Biochemist: The target is a minimal CRISPR polymerase domain-containing protein from an unclassified Flavobacterium, possibly just one domain of it: MHNIYIRIDCDNVGDKIEFALYNDDPETAQKISDSIKINIKWLIDNMNQISKGKVLLIGSDDILFETNEEFFNIQKLENLRQEFFMKTNITLSIGVGISIIDALTNLNIAKISGKNRIILNRHSL

The starting nanobody, numbered sequentially along its chain, is: EVQLVESGGGLVQTGDSLRLSCAASGSDSIIRSMAWFRQAPGKQRELVARVYLFGGIKYADFAKVRFTISRDTAKQTVYLQMSSLRPEDTAVYYCAVDAGGILYWGQGTQVTVSS

A model of the two together, with the target as the first chain:
Amino acid sequence: MHNIYIRIDCDNVGDKIEFALYNDDPETAQKISDSIKINIKWLIDNMNQISKGKVLLIGSDDILFETNEEFFNIQKLENLRQEFFMKTNITLSIGVGISIIDALTNLNIAKISGKNRIILNRHSL
Amino acid sequence: EVQLVESGGGLVQTGDSLRLSCAASGSDSIIRSMAWFRQAPGKQRELVARVYLFGGIKYADFAKVRFTISRDTAKQTVYLQMSSLRPEDTAVYYCAVDAGGILYWGQGTQVTVSS
């Protein structure tokens, strides 16, 4: 039975904040930052509920999560990705793998492929 | 919606082997796991073995030594190789597939092991 690693990154947050600052609007930049902090906490709570795992890393707009293959549910993860967008108007790019390196690689593939998606490896016995 | 086609059951003698197969079709959703369950007369349905999306396998204790689950991902087919069969293995064997969070069941195939 495999450990499963899930790397989640909020798309374009830096760009949105920088755009507000270039428009001399630090109040909007702060609101975006505060909203992300709140909704990352929401995301962690929901990840814990759907997968019985643990957070390995918490960033300002990203997380690394570990679970077991028995509890991993791709459909519930996809539902969370969609719900996060409905709450924040910010999309998530997500990489999933049986190692941290695989999850990071798959996140990069998600970003190169246009963001706003889950990339995972599959294999058969 | 998923259609399951099971095959391979039958009447055999103690010590024989059988291979069950179950082909899944019609799903646009990712198949999260494929499994075999069994139900003997008067007993509850019980897990025999399950194979997960990334290739992890879980066996019931009674199955660990004598049974082997495998998956052909290209055919979306799960197999159960049963060896050294005993009369207590007599049951209806069911294929189960978790696709899109919905659990689908096959109609079952009878396995009867005579002494």

Structural biologist: Nothing here is measured in the lab; every structure and outcome is a computed prediction.

Biochemist: What does Gly55Val do in the binder's CDR2, where the glycine's backbone hydrogen-bonds to target Glu69?

Structural biologist: Predicted binding is reduced, and the model cannot place the variant with confidence. A branched side chain may fit poorly in this stretch of loop. The starting design remains the running best.

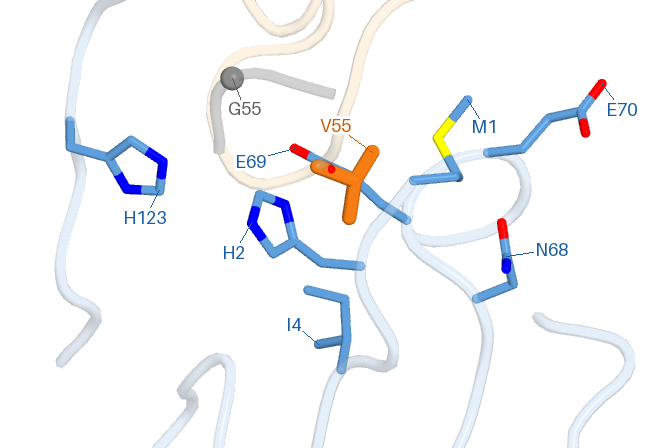
Gly55Val overlaid on the earlier pose near target His2, Glu69 and Glu70, with old side chains gray, new ones orange and target residues blue. Only one of the repeated predictions is pictured each time, with dashes for its possible hydrogen bonds; the text goes by what most predictions agree on, which may be fewer bonds.

Biochemist: And Asp28Ser + Gly56Ser? Asp28 in CDR1 has no lasting contact, while Gly56 in CDR2 makes a backbone hydrogen bond to target Glu69.

Structural biologist: The modelled interface improves, and this becomes the running best. Ser56 keeps that bond, adds hydrogen bonds to Glu69 and the target's His2 backbone, and rests against its Met1 and Glu69. Binder Leu53 gains a backbone bond to Glu69 as Gly55 loses one. Ser28 makes no stable contact, so Ser56 is the likelier contributor, though neither substitution is tested alone.

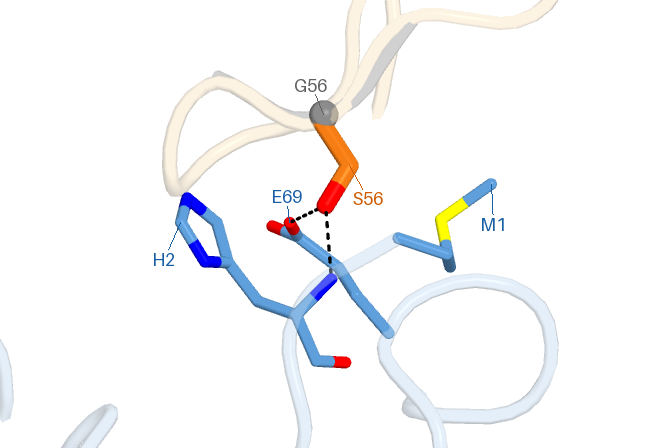
Gly56Ser with target Met1, His2 and Glu69.

Biochemist: Gly55 now only grazes target His2 and Glu69. How does Gly55Ser fare?

Structural biologist: It is predicted to bind far more weakly, with no reliable placement, and is dropped. Glycine's slight contacts don't explain this; the loop as it stands may depend on its flexibility.

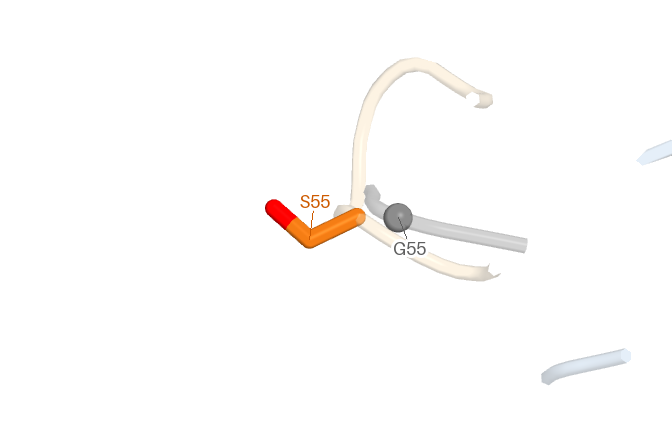
Gly55Ser, with no target residue near enough to draw.

Biochemist: What about Phe54Leu? This CDR2 phenylalanine lies against target Ile4, Glu69, Phe72, Val96, Ile98, Leu120 and Asn121, with backbone hydrogen bonds to His2 and Glu69.

Structural biologist: The substitution is predicted to be strongly deleterious, and no convincing complex emerges. Leucine is hydrophobic too, but probably cannot fill this largely nonpolar pocket as the broad, flat ring does. Phe54 stays.

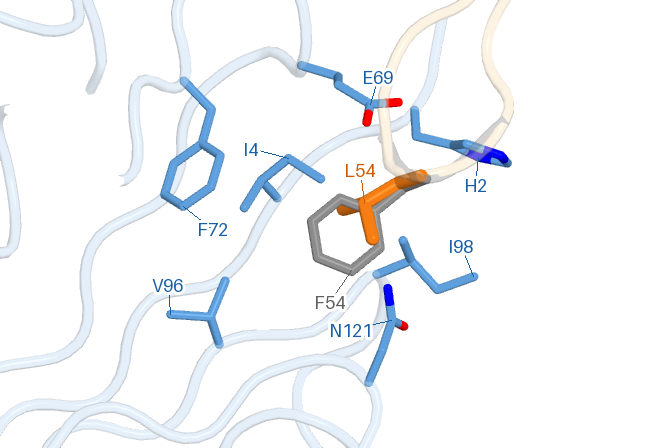
Phe54Leu overlaid on the earlier pose among target Ile4, Phe72, Val96 and Ile98.

Biochemist: Next door is Leu53Tyr. The leucine's contact is its backbone hydrogen bond to target Glu69.

Structural biologist: Predicted binding is improved, giving a new running best. Tyr53 retains the bond and reaches target Leu120, Asn121 and Arg122, although binder Phe54 loses touch with target Phe72. The larger ring plausibly covers surface that leucine leaves open, and tyrosine suits such a mix of polar and nonpolar neighbors.

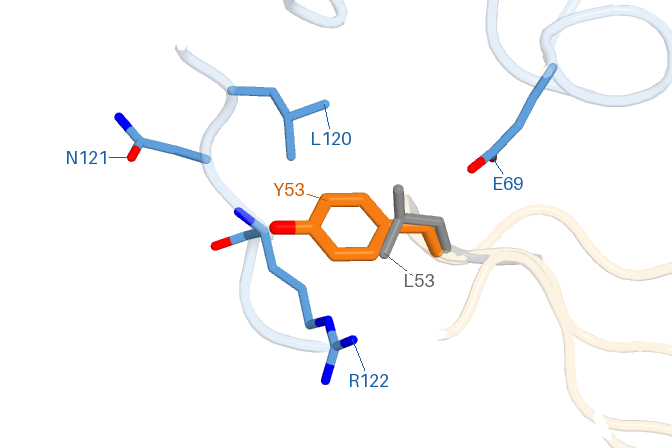
Leu53Tyr with target Glu69, Leu120, Asn121 and Arg122.

Biochemist: In CDR3, Gly101 just brushes target Gln75. What happens with Gly101Glu?

Structural biologist: Predicted binding is essentially unchanged, so the running best keeps glycine. Glu101 lies against Gln75 and hydrogen-bonds to it, and binder Gly100 gains a backbone bond to target Asn73. Such bonds at the interface's edge may do little more than replace bonds to water.

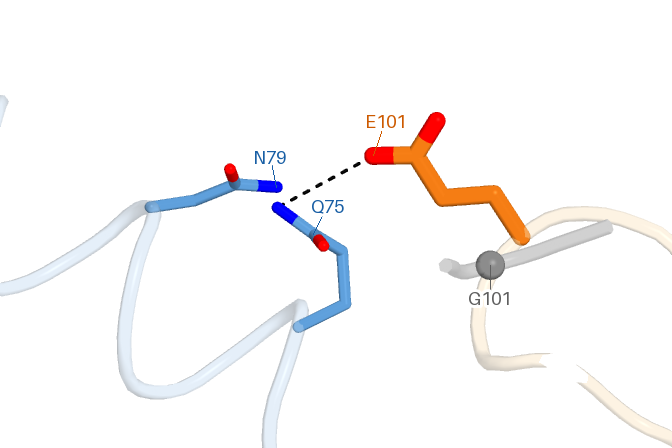
Gly101Glu with target Gln75 and Asn79.

Biochemist: And Ser56Lys? The serine touches target Met1 and Glu69 and hydrogen-bonds to Glu69 and the His2 backbone.

Structural biologist: That variant is much less likely to bind, by the model, which finds no dependable arrangement for it. A positive charge might seem to suit the nearby glutamates, but lysine is probably too long to reproduce serine's close hydrogen bonds. Ser56 is retained.

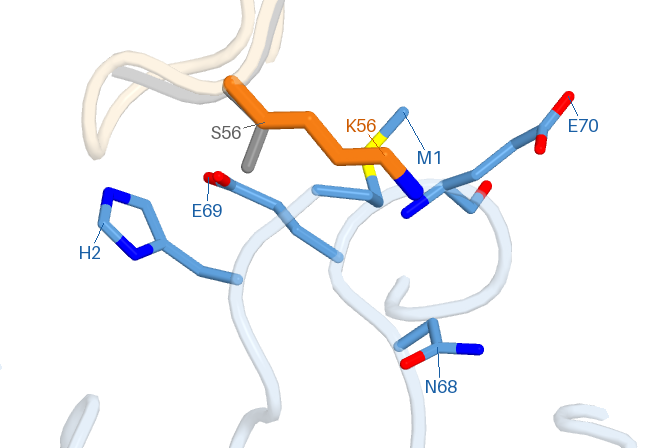
Ser56Lys overlaid on the earlier pose near target Met1, His2, Glu69 and Glu70.

Biochemist: In CDR1, Arg32 rests on target Asn73 and hydrogen-bonds to the backbones of Glu70 and Phe72. What does Arg32Asn give?

Structural biologist: It is predicted to bind more tightly and takes over as the running best. Asn32 still meets Asn73 but bonds to the target's Ile74 backbone instead. Binder Tyr53 now touches Ile74, and binder Asp98 hydrogen-bonds to Asn73. The compact amide may let these neighbors settle closer.

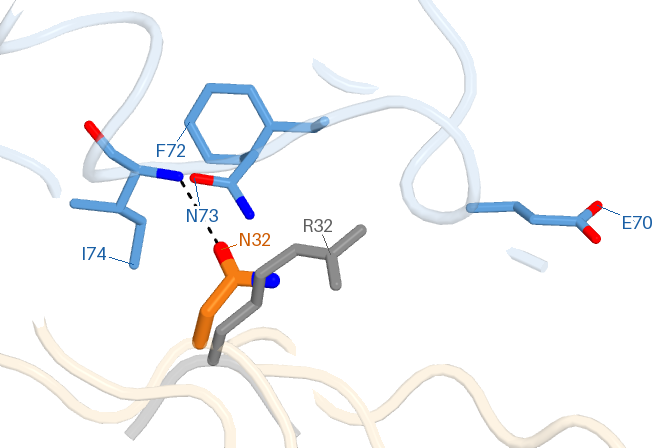
Arg32Asn with target Glu70, Phe72, Asn73 and Ile74.

Biochemist: How about Phe54Met? The ring now contacts target Ile4, Glu69, Val96, Gly97 and Ile98, with the backbone still bonded to His2 and Glu69.

Structural biologist: The modelled interface deteriorates sharply, so phenylalanine stays. Met54 keeps the backbone bonds but loses target Val96 and Ile98, and binder Asp98 loses its bond to target Asn73. New contacts, binder Ile30 with target Leu125 and Ser56 with target His2, don't compensate. A slim, flexible chain apparently underfills the pocket.

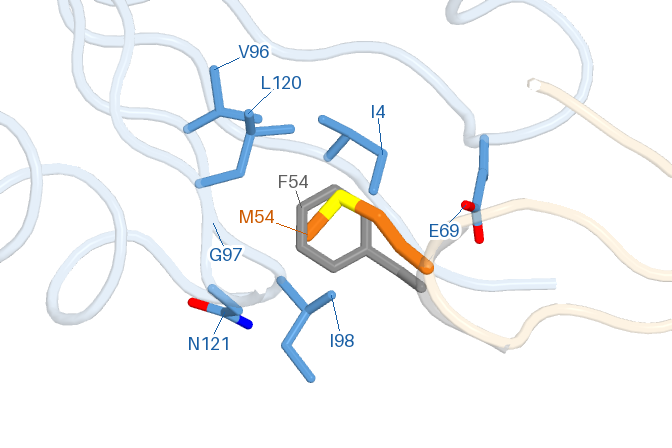
Phe54Met with target Ile4, Glu69, Val96, Gly97 and Ile98.

Biochemist: What does Gly55Ser do on the current running best, where the glycine still skims target His2 and Glu69?

Structural biologist: Here it is predicted to be neutral, and it is not adopted. Ser55 skims the same residues, while binder Phe54 picks up target Asn121. Tyr53 and Asn32 have arrived since the earlier serine variant and may steady the complex enough to tolerate it, but the contacts don't settle that.

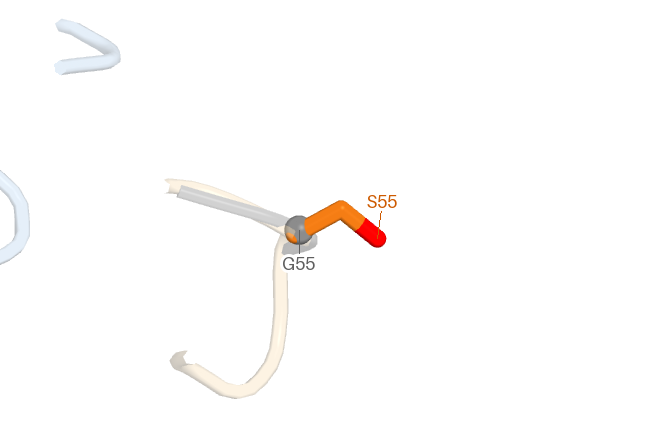
Gly55Ser, with no target residue within drawing range.

Biochemist: Tyr52 in CDR2 lies against target Met1, Glu69 and Glu70. What comes of Tyr52Leu?

Structural biologist: Predicted binding is greatly reduced, and tyrosine is kept. Leu52 touches only Glu69. Binder Asn32 loses target Asn73 and Ile74, Tyr53 trades Ile74 for target Arg122, and binder Arg71 comes near Arg122's like charge. The ring seems to brace the binder's orientation as well as cover surface.

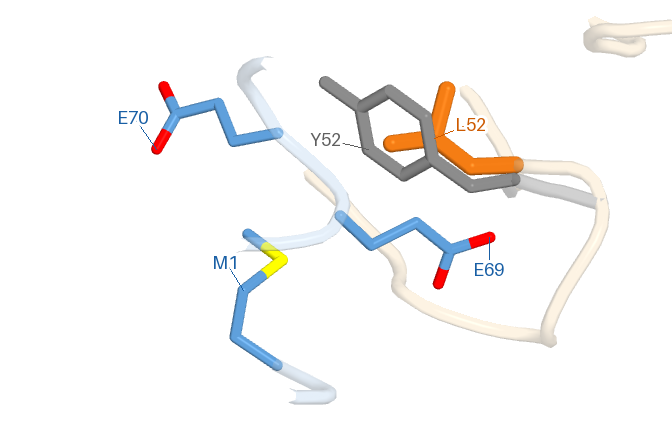
Tyr52Leu with target Met1, Glu69 and Glu70.

Biochemist: And Gly55Ser + Gly101Glu together? The first glycine lightly touches target His2 and Glu69, the second target Gln75.

Structural biologist: The modelled interface is about as good as before, so the running best stands. Ser55 remains marginal. Glu101 meets target Gln75 and Lys76 and hydrogen-bonds to Asn79, while binder Asp98 loses its bond to target Asn73. The new contacts again bring no evident net gain.

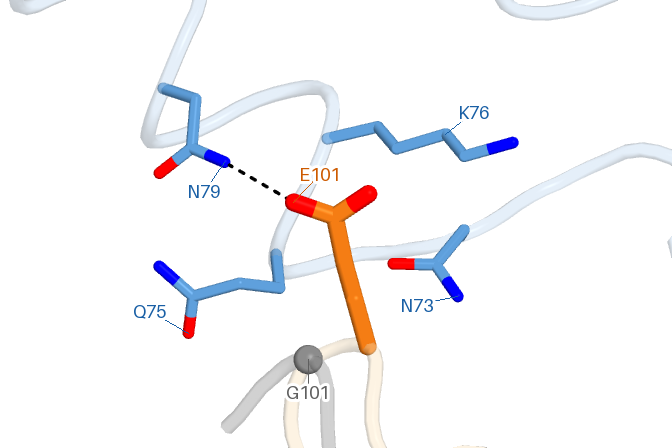
Gly101Glu with target Asn73, Gln75, Lys76 and Asn79.

Biochemist: What of Phe54Pro, at the residue that sits among target Ile4, Val96, Gly97 and Ile98 and bonds through its backbone to His2 and Glu69?

Structural biologist: The model makes it far less likely to bind and offers no trustworthy complex, so it is set aside. Proline removes the aromatic ring and the backbone NH and restricts the loop, probably harming both packing and hydrogen bonding.

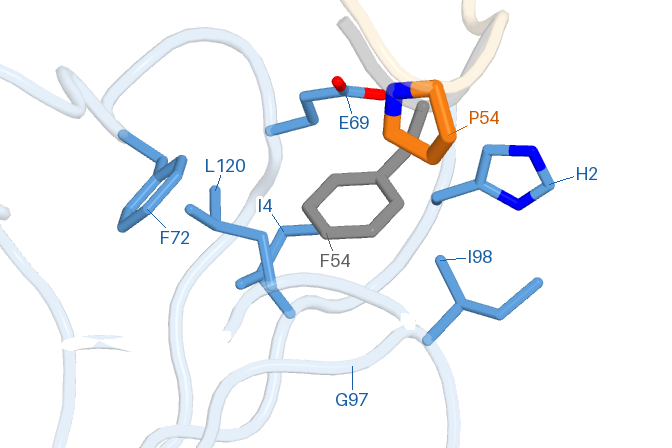
Phe54Pro overlaid on the earlier pose near target His2, Ile4, Glu69 and Ile98.

Biochemist: Ile30 in CDR1 leans on target Ile74. How does Ile30Leu compare?

Structural biologist: Predicted binding stays about the same, and isoleucine remains. Leu30 makes the same contact, suggesting that either aliphatic shape serves at this size.

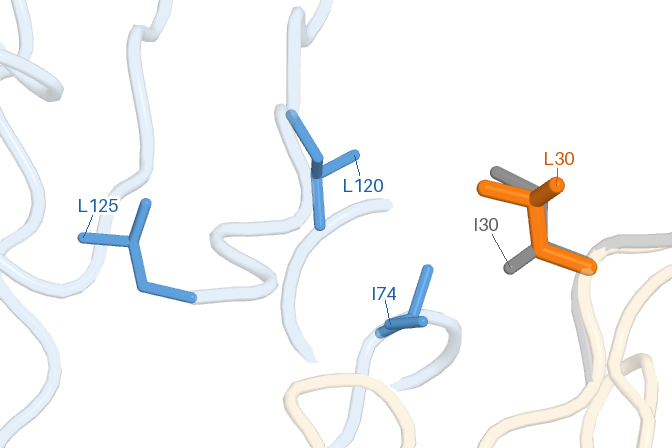
Ile30Leu with target Ile74, Leu120 and Leu125.

Biochemist: Then Tyr52Ile + Tyr53Trp? Tyr52 covers target Met1, Glu69 and Glu70; Tyr53 touches target Ile74 and Leu120 and makes a backbone bond to Glu69.

Structural biologist: The pair is predicted to be highly deleterious, leaving the binder's position uncertain, and neither is kept. Given the leucine result, losing the ring at 52 could be enough, so tryptophan at 53 cannot be judged separately.

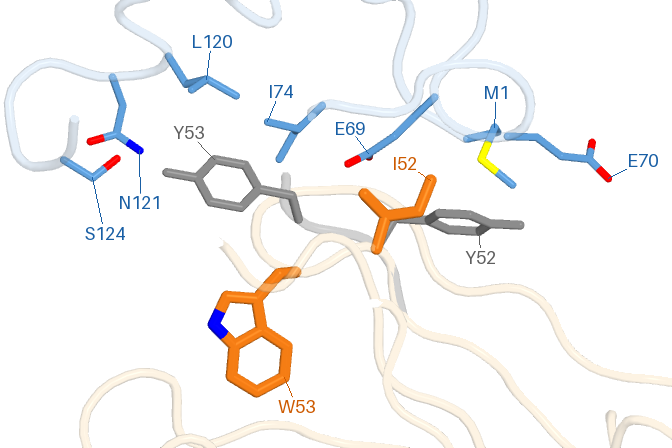
Tyr52Ile + Tyr53Trp overlaid on the earlier pose near target Met1, Glu69, Glu70, Ile74 and Leu120.

Biochemist: What does Ile30Phe do to the contact with target Ile74?

Structural biologist: The variant is predicted to bind more weakly and is not carried forward. Phe30 keeps Ile74 and adds target Leu120, and binder Phe54 gains target Asn121. However, binder Asn32 and Asp98 lose target Asn73, and Tyr53 loses Ile74. The extra bulk may push those neighbors out of place.

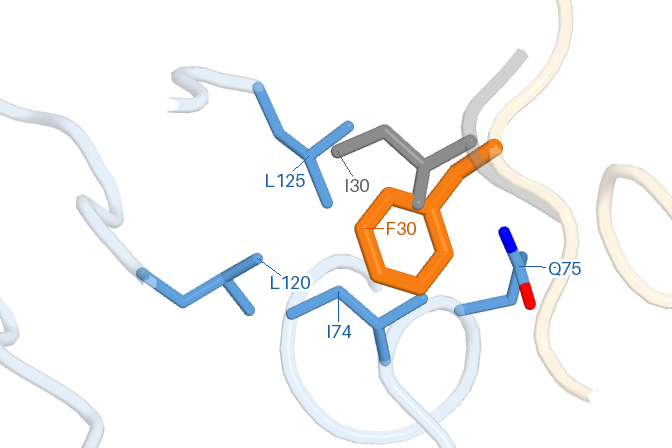
Ile30Phe with target Ile74, Gln75, Leu120 and Leu125.

Biochemist: And Asn32His, where asparagine touches target Asn73 and hydrogen-bonds to the Ile74 backbone?

Structural biologist: The modelled interface deteriorates markedly, so Asn32 stays. His32 touches Ile74 without that bond, while binder Tyr53 loses Ile74 and Asp98 loses Asn73. Like arginine, histidine may be too large for the close fit that asparagine allows.

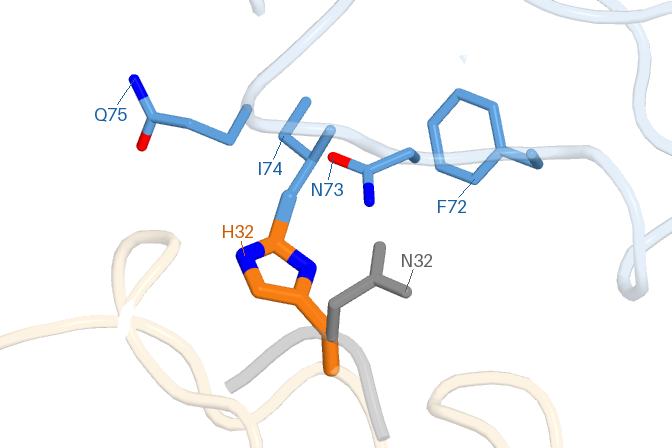
Asn32His with target Phe72, Asn73, Ile74 and Gln75.

Biochemist: How does Tyr52Val fare in place of the ring against target Met1, Glu69 and Glu70?

Structural biologist: It is predicted to bind much more weakly, with no well-defined complex, and is discarded. Valine is shorter even than leucine and presumably cannot span that surface.

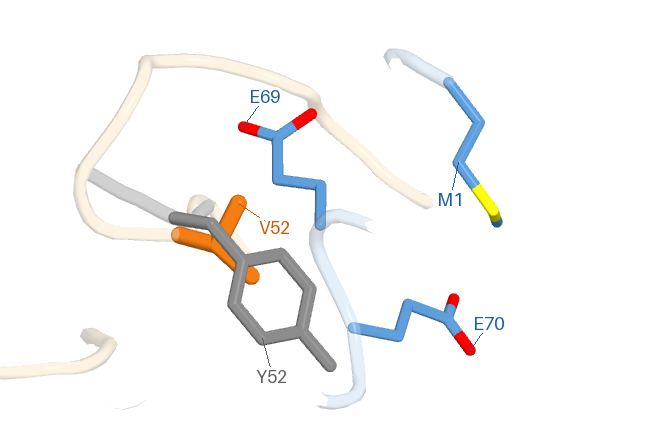
Tyr52Val overlaid on the earlier pose near target Met1, Glu69 and Glu70.

Biochemist: Binder Asp98 in CDR3 hydrogen-bonds to target Asn73. What about Asp98Trp?

Structural biologist: Predicted binding is sharply reduced, and aspartate is retained. Trp98 finds no lasting contact. Binder Phe54 trades target Gly97 for Phe72, and Ser56 no longer rests against target Glu69. That Asn73 bond is also lost in a neutral variant, so tryptophan's bulk or the missing charge probably contributes.

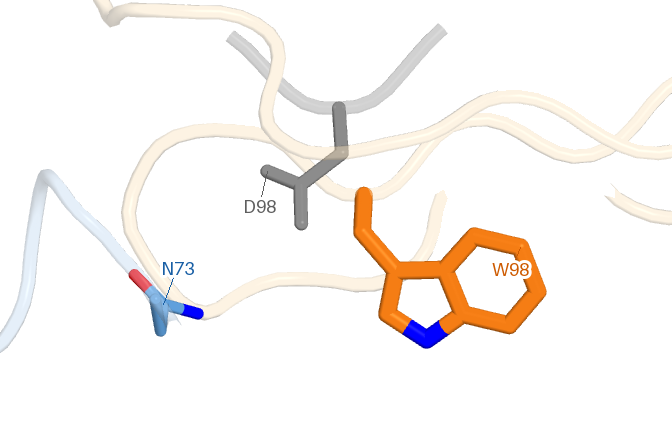
Asp98Trp with target Asn73.

Biochemist: Which design is best overall?

Structural biologist: The one carrying Asp28Ser + Arg32Asn + Leu53Tyr + Gly56Ser. It is predicted to bind far more tightly than the start, though confidence in its interface is only moderate. Its sequence is: EVQLVESGGGLVQTGDSLRLSCAASGSSSIINSMAWFRQAPGKQRELVARVYYFGSIKYADFAKVRFTISRDTAKQTVYLQMSSLRPEDTAVYYCAVDAGGILYWGQGTQVTVSS

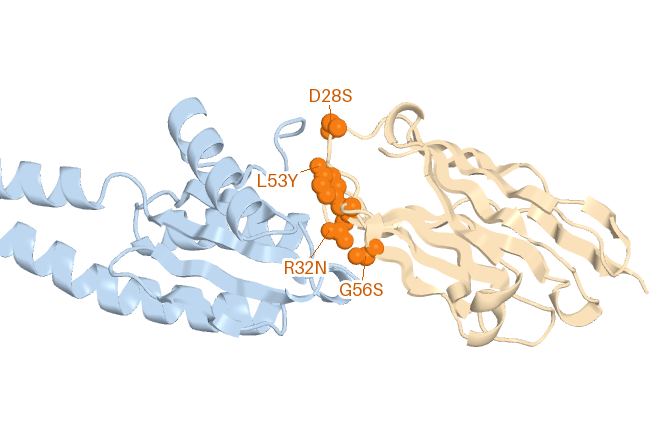
The final complex, with the target pale blue, the binder pale orange and side chains that differ from the start as orange spheres.

Biochemist: So what does this target want from a binder?

Structural biologist: The predictions favor an aromatic CDR2: Phe54 in the pocket formed by target Ile4, Val96, Gly97 and Ile98, Tyr52 across target Met1, Glu69 and Glu70, and Tyr53 against target Ile74 and Leu120. The loop's backbone hydrogen-bonds to target His2 and Glu69, supported by a small polar Ser56. Glycine is safest at 55, where serine is tolerated in only one of the two backgrounds. Binder Lys58 forms a salt bridge with target Glu70, though its importance is untested.

Around target Asn73 and Ile74, the predictions favor compact binder side chains: asparagine at 32, aspartate at 98, and isoleucine or leucine at 30. Glutamate at 101 adds contacts without predicted benefit. They argue against aliphatic replacements at 52 or 54, valine at 55, lysine at 56, and bulky rings at 30, 32 or 98.